# Fitting a nanobody to the DjlA J domain

An aspartate completes the histidine-proline-aspartate motif that is the signature of J domains. Here it belongs to our target, the J domain of the co-chaperone DjlA from Pectobacterium atrosepticum.

Target sequence: SACRTLGVRSSDDAVTIKRAYRKLMSEHHPDKLVAKKLSPRMMEMAKRKAQDIQAAYELLKSANQTK

Starting nanobody: QVQLVETGGGLVQPGGSLRLSCTASGFTFDDYVMRWVRQAPGKGLEWLSGIIDESSPFTYADSVKGRFTISRDNAKNTLYLQMNSLQPDDTAVYFCAARYMGDLGPPVRDSDKVYWGQGTQVTVSS

Modelled complex:
Amino acid sequence: SACRTLGVRSSDDAVTIKRAYRKLMSEHHPDKLVAKKLSPRMMEMAKRKAQDIQAAYELLKSANQTK
Amino acid sequence: QVQLVETGGGLVQPGGSLRLSCTASGFTFDDYVMRWVRQAPGKGLEWLSGIIDESSPFTYADSVKGRFTISRDNAKNTLYLQMNSLQPDDTAVYFCAARYMGDLGPPVRDSDKVYWGQGTQVTVSS
């Protein structure tokens, strides 16, 4: 599931995983919405994708360190 | 030791251009959202733009859209702001700021997750 979220394979190395993470965060980071002055509810929905990406990256980073 | 150092500010006539640089050290530059923020005299902070990936900057504040361009060079640990068609209302202290890209919560002043430069003064005056 974390691998699917980042679009990587469990066999991919740490560099590949981090590069995928950075690319996705560039696309979904809530800082892209700062100038839009969205309602609190809309801001929370927009943050959800970035939160999913971050959580997936943390799981994969932790699993690689354990290996 | 984390350090962000802005350069390139100065006095310029209306219609002029300046290029600001922000050189970073003390952290893994590629892991951070970089952004430019300005503070005009007597006003609060105004977020201008941010960038994670070298090829895809974020949206700009309406006040500067079409005139300012943010970019970064990760090999040089440097963030840039190209400012064209400057107007008197652009007079401000311009700050470079860095935030770990995984920090999705509200900004925390002087926290372990947000770094600020000391700022560089830009003055646009006829």

Numbering runs sequentially along each chain, without an antibody scheme. Every structure here, and every gain, loss or tie, is computed rather than measured.

That aspartate, target D31, starts out salt-bridged to binder R35 and R99. The binder has its own D31, which pairs with target K18. Each mutant is compared with the parent sequence, meaning the best design so far.

1. Do F to G at position 58 and G to Q at position 102 make a weaker binder? No, it is predicted to be about equivalent. In CDR2, glycine gives up the ring's contact with target D31 and K32, while in CDR3, Q102 meets target Q54 and hydrogen-bonds to target E58. Loss and gain may cancel.

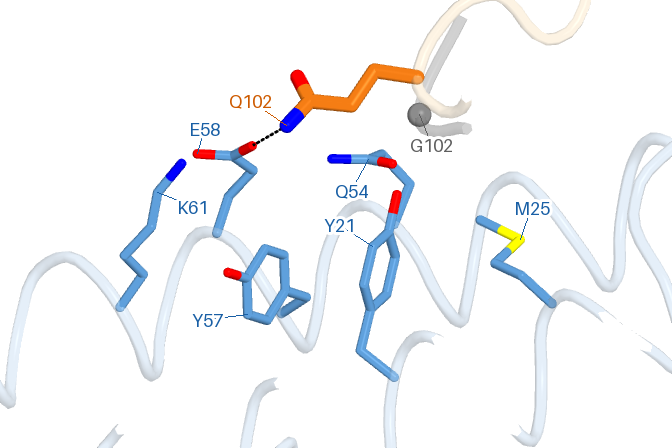
G to Q at position 102 near target Q54 and E58, with the old residue gray, the new orange and the target's blue. Only one of the repeated predictions is pictured each time, with dashes for its possible hydrogen bonds; the description keeps to bonds found in a majority of the models.

2. What follows from V to L at position 33, R to Y at position 99 and L to R at position 104? Decline, and the predicted drop is large. No reliable pose emerges. Plausibly, tyrosine cannot replace the salt bridge to target D31, and arginine suits leucine's place against target P30 and A50 poorly.

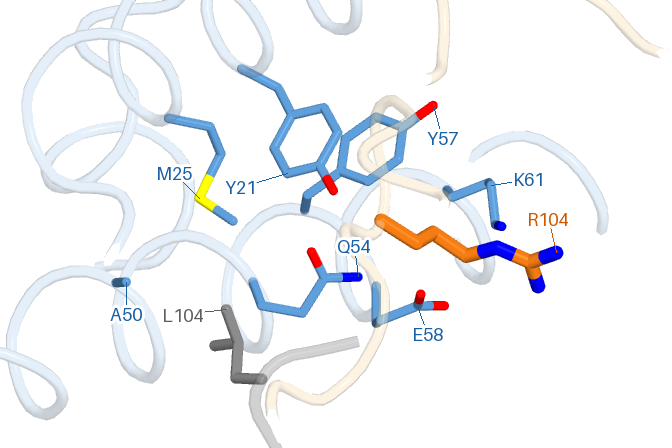
L to R at position 104, overlaid on the parent's pose, near target Y21, M25 and A50.

3. Do G to L at position 102 and L to I at position 104 damage binding? They do; predicted binding suffers badly. G102 only grazes target Y21, M25 and Q54, and leucine might crowd them or restrict the loop, but the mutant's placement is too uncertain to tell.

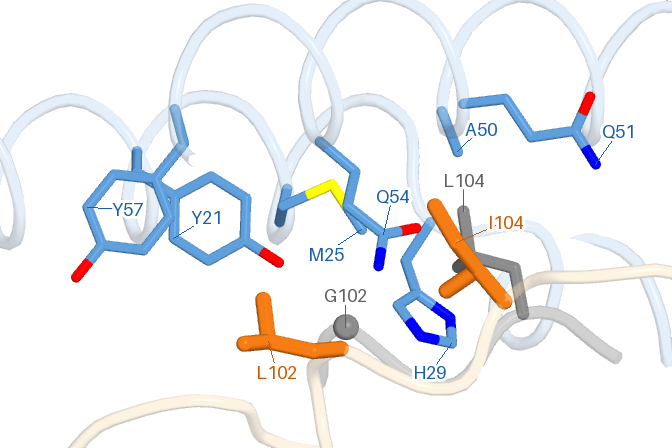
G to L at position 102 and L to I at position 104, near target Y21, M25 and A50.

4. Do V to I at position 33 and Y to H at position 100 loosen the binder's hold? No, the modelled hold is about the same. In CDR1, the larger I33 keeps target H29 and reaches target D31, while H100 loses tyrosine's faint contacts. Binder D103 gains a backbone hydrogen bond to target H29, but the parent sequence stays.

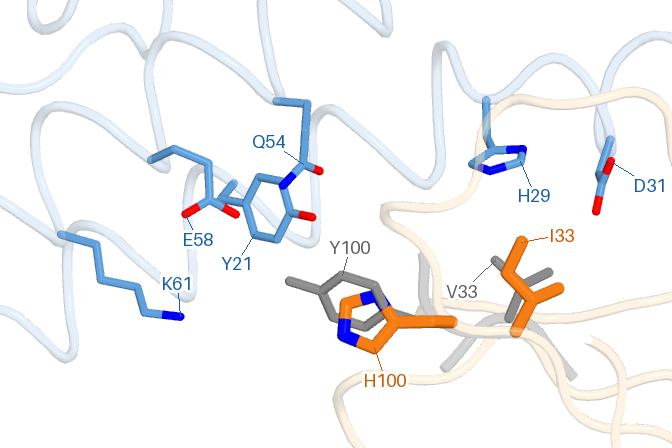
V to I at position 33 and Y to H at position 100, near target Y21, H29 and D31.

5. What do V to K at position 33 and L to I at position 104 mean for binding? It is predicted to become far weaker, with no dependable pose. Valine rests against target H29, and burying a charge there could be costly, though neither substitution is tested alone.

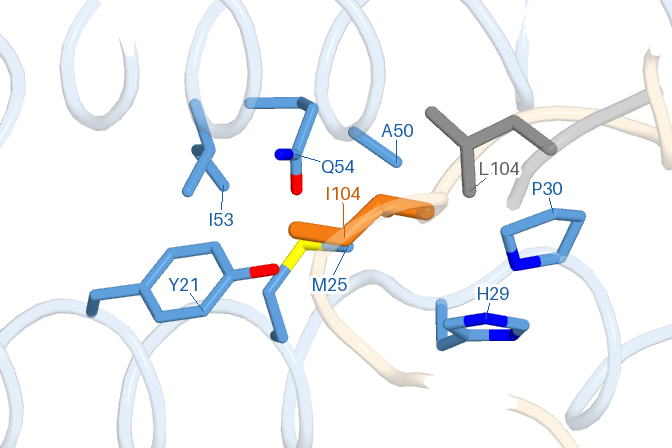
L to I at position 104, overlaid on the parent's pose, near target H29, P30 and A50.

6. Do V to N at position 33, M to D at position 101 and L to E at position 104 leave affinity intact? No, computed affinity drops sharply. The original hydrophobic side chains cover a surface including target Y21, M25, H29 and A50. The new contacts are uncertain, but polar replacements probably resist leaving water for that surface.

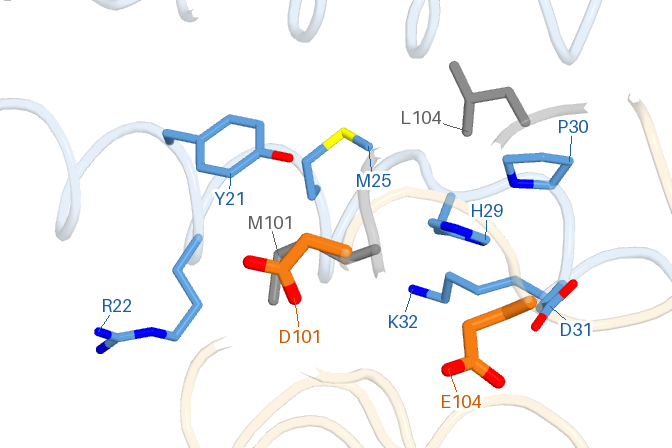
M to D at position 101 and L to E at position 104, overlaid on the parent's pose, near target M25 and H29.

7. Is the binder weaker with M to L at position 34, S to G at position 55 and V to P at position 108? Not weaker, just comparable in the prediction. None of these positions holds the target steadily, before or after. New links elsewhere, including a salt bridge from binder D53 to target R22, bring no clear benefit.

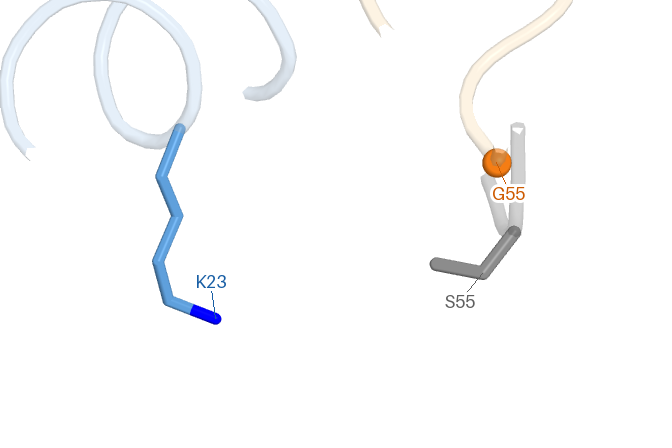
S to G at position 55, near target K23.

8. Which word sums up G to Q at position 102 with D to Y at position 103? Decline, predicted to be steep. The glutamine is tolerated in mutant 1, so suspicion falls on the bulky tyrosine, or the pairing. D103 only brushes target H29, and without a trustworthy pose the cause stays open.

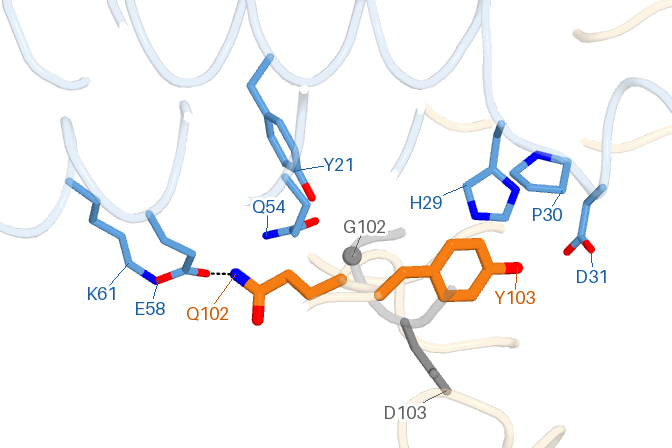
G to Q at position 102 and D to Y at position 103, near target H29 and Q54.

9. Is binding harmed by F to L at position 58, G to A at position 102 and D to S at position 103? It is; modelled binding suffers, and the pose is doubtful. The ring against target D31 and K32 goes, but mutant 1 survives that loss, so the CDR3 substitutions may contribute.

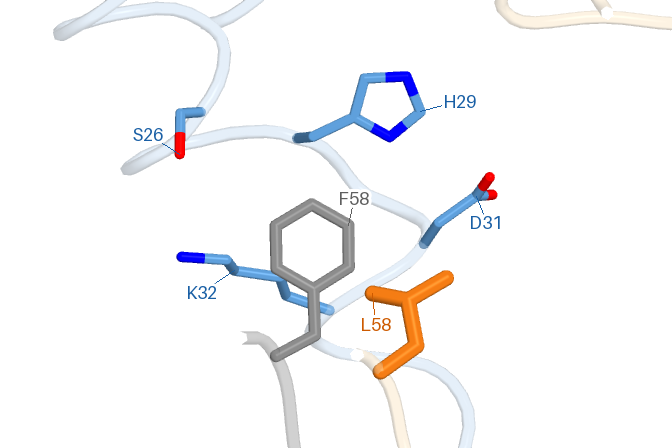
F to L at position 58, near target D31 and K32.

10. Do F to N at position 58 and G to L at position 102 reduce the hold? Yes, the predicted hold is reduced, with no settled pose. As in mutant 3, leucine replaces a glycine beside target Y21 and M25, hinting at a poor fit, although the lost ring could also matter.

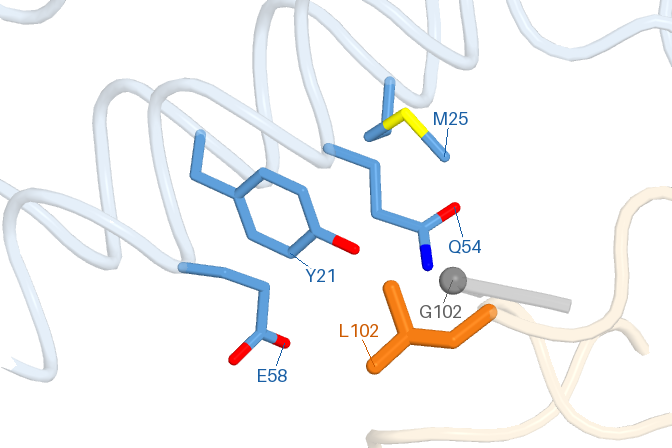
G to L at position 102, near target Y21, M25 and Q54.

11. What happens to binding with V to I at position 33 and R to K at position 99? It is predicted to strengthen, and both substitutions enter the parent sequence. Lysine keeps the salt bridge to target D31 and also nestles against it. I33 reaches the same aspartate, and binder D103 gains its backbone bond to target H29. Those last two features appear without benefit in mutant 4, which suggests, without proving, that lysine matters.

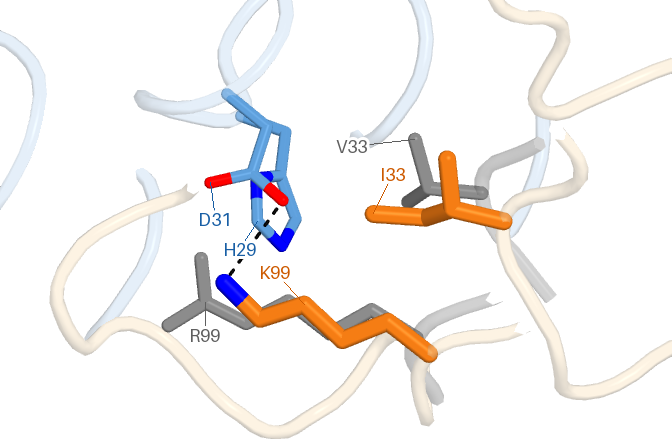
V to I at position 33 and R to K at position 99, near target H29 and D31.

12. Does affinity survive M to A at position 101 and L to W at position 104? No, expected affinity falls steeply, and the binder cannot be placed reliably. Alanine is probably too short to cover target Y21, R22 and M25 as methionine does, while tryptophan may overfill leucine's space beside target H29 and A50.

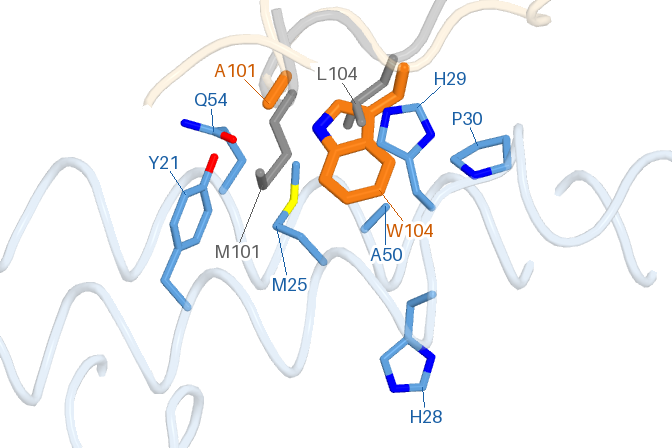
M to A at position 101 and L to W at position 104, near target M25, H29 and A50.

13. Do M to Y at position 101 and L to E at position 104 make a weaker binder? Yes, far weaker by prediction. No convincing pose shows why, but a rigid ring may not follow target Y21 and M25 as flexible methionine does, and glutamate again puts charge where leucine makes nonpolar contact.

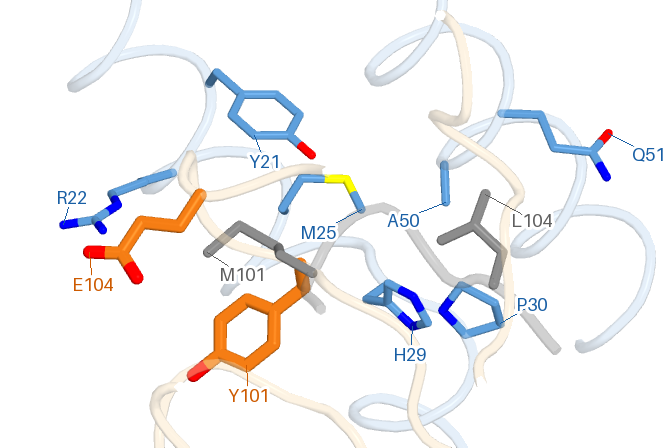
M to Y at position 101 and L to E at position 104, near target Y21, M25 and A50.

14. What comes of D to Q at position 31 and F to E at position 58? Decline, the prediction says. Neutral glutamine loses the salt bridge to target K18. The new glutamate makes no lasting contact where the ring lay, perhaps because target D31 repels it.

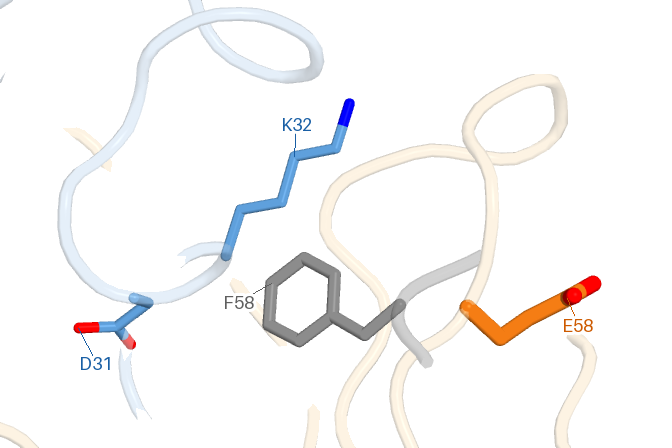
F to E at position 58, near target D31 and K32.

15. Do S to D at position 56, G to Y at position 105 and V to T at position 108 damage binding? They don't; predicted binding improves, and all three are carried forward. Where serine only skims the surface, D56 in CDR2 hydrogen-bonds to target S26 and forms a salt bridge with target K32. That charge pairing is the likeliest explanation, since Y105 touches the target lightly and T108 has no stable contact, but it is not isolated.

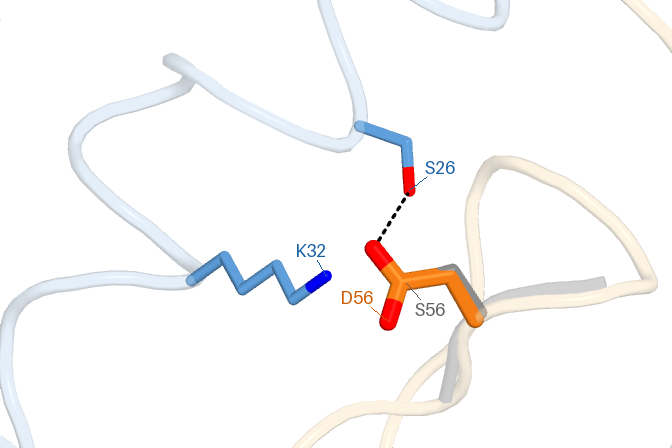
S to D at position 56, near target S26 and K32.

16. Do S to G at position 55 and V to F at position 114 loosen the hold? No, the modelled hold becomes firmer, and both join the parent sequence. The effect may be indirect, as G55 stays clear and F114 merely grazes target D31. Elsewhere, binder D56 gains a backbone hydrogen bond to target K32 and binder P107 settles against target V34, while binder D53 loses a backbone bond to target S26.

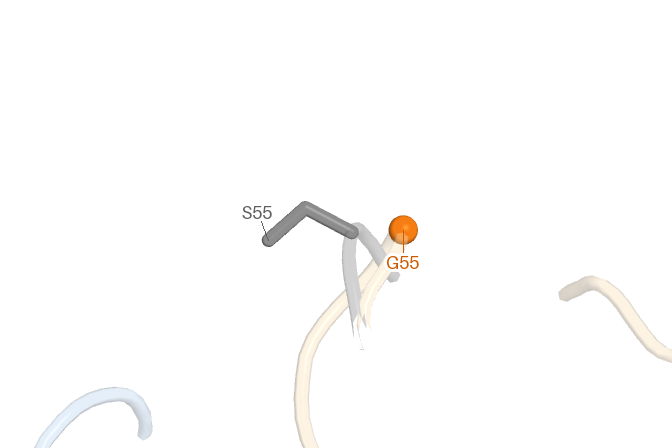
S to G at position 55, with no target residue close enough to draw.

17. What consequence do T to E at position 28 and L to I at position 104 have? Essentially none for predicted binding, so neither is kept. E28 forms a salt bridge with target K18 as binder D30 loses its own, an apparent trade. I104 leaves target H29, keeps target A50 and Q51, and adds target M25, P30 and K47. Isoleucine can evidently fit here, so it need not be what undermines mutants 3 and 5.

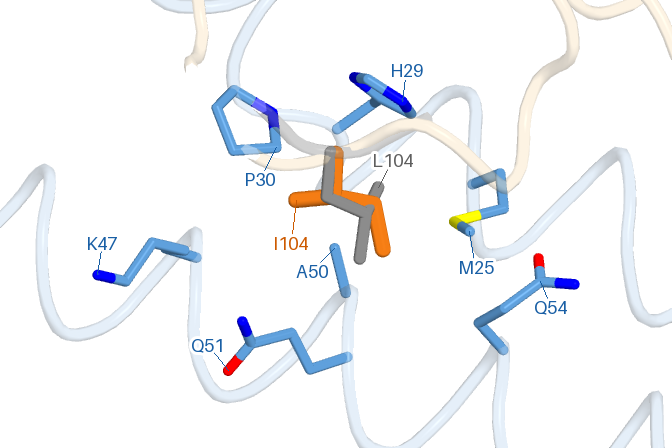
L to I at position 104, near target M25, P30, K47 and A50.

The best design overall is mutant 16, which combines its substitutions with those of mutants 11 and 15 and is predicted to bind far better than the starting nanobody.

Final sequence: QVQLVETGGGLVQPGGSLRLSCTASGFTFDDYIMRWVRQAPGKGLEWLSGIIDEGDPFTYADSVKGRFTISRDNAKNTLYLQMNSLQPDDTAVYFCAAKYMGDLYPPTRDSDKFYWGQGTQVTVSS

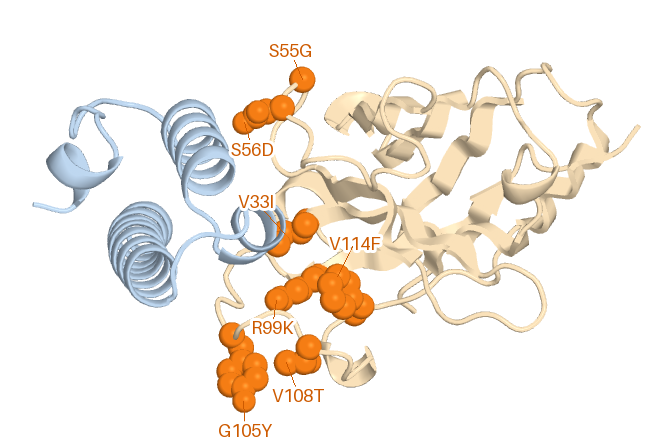
The final complex, with the target pale blue, the binder pale orange and side chains that differ from the start as orange spheres.

So what does this target want? Around its signature motif, the predictions favor a positive charge among nonpolar neighbors: binder K99 pairs with target D31, while binder I33, F58 and P107 lie against it. They also favor medium-sized hydrophobic side chains, binder I52, M101 and L104, across the surface formed by target Y21, M25, H29 and A50. The target's basic K18, R22 and K32 are met by acids at binder positions 30, 31, 53 and 56.

The predictions disfavor combinations that put polar or charged residues at binder position 33, charge or great bulk at 104, or leucine at 102, and those that replace M101 or remove the charge at 31 or 99. Because every mutant carries several substitutions, these preferences remain inferences.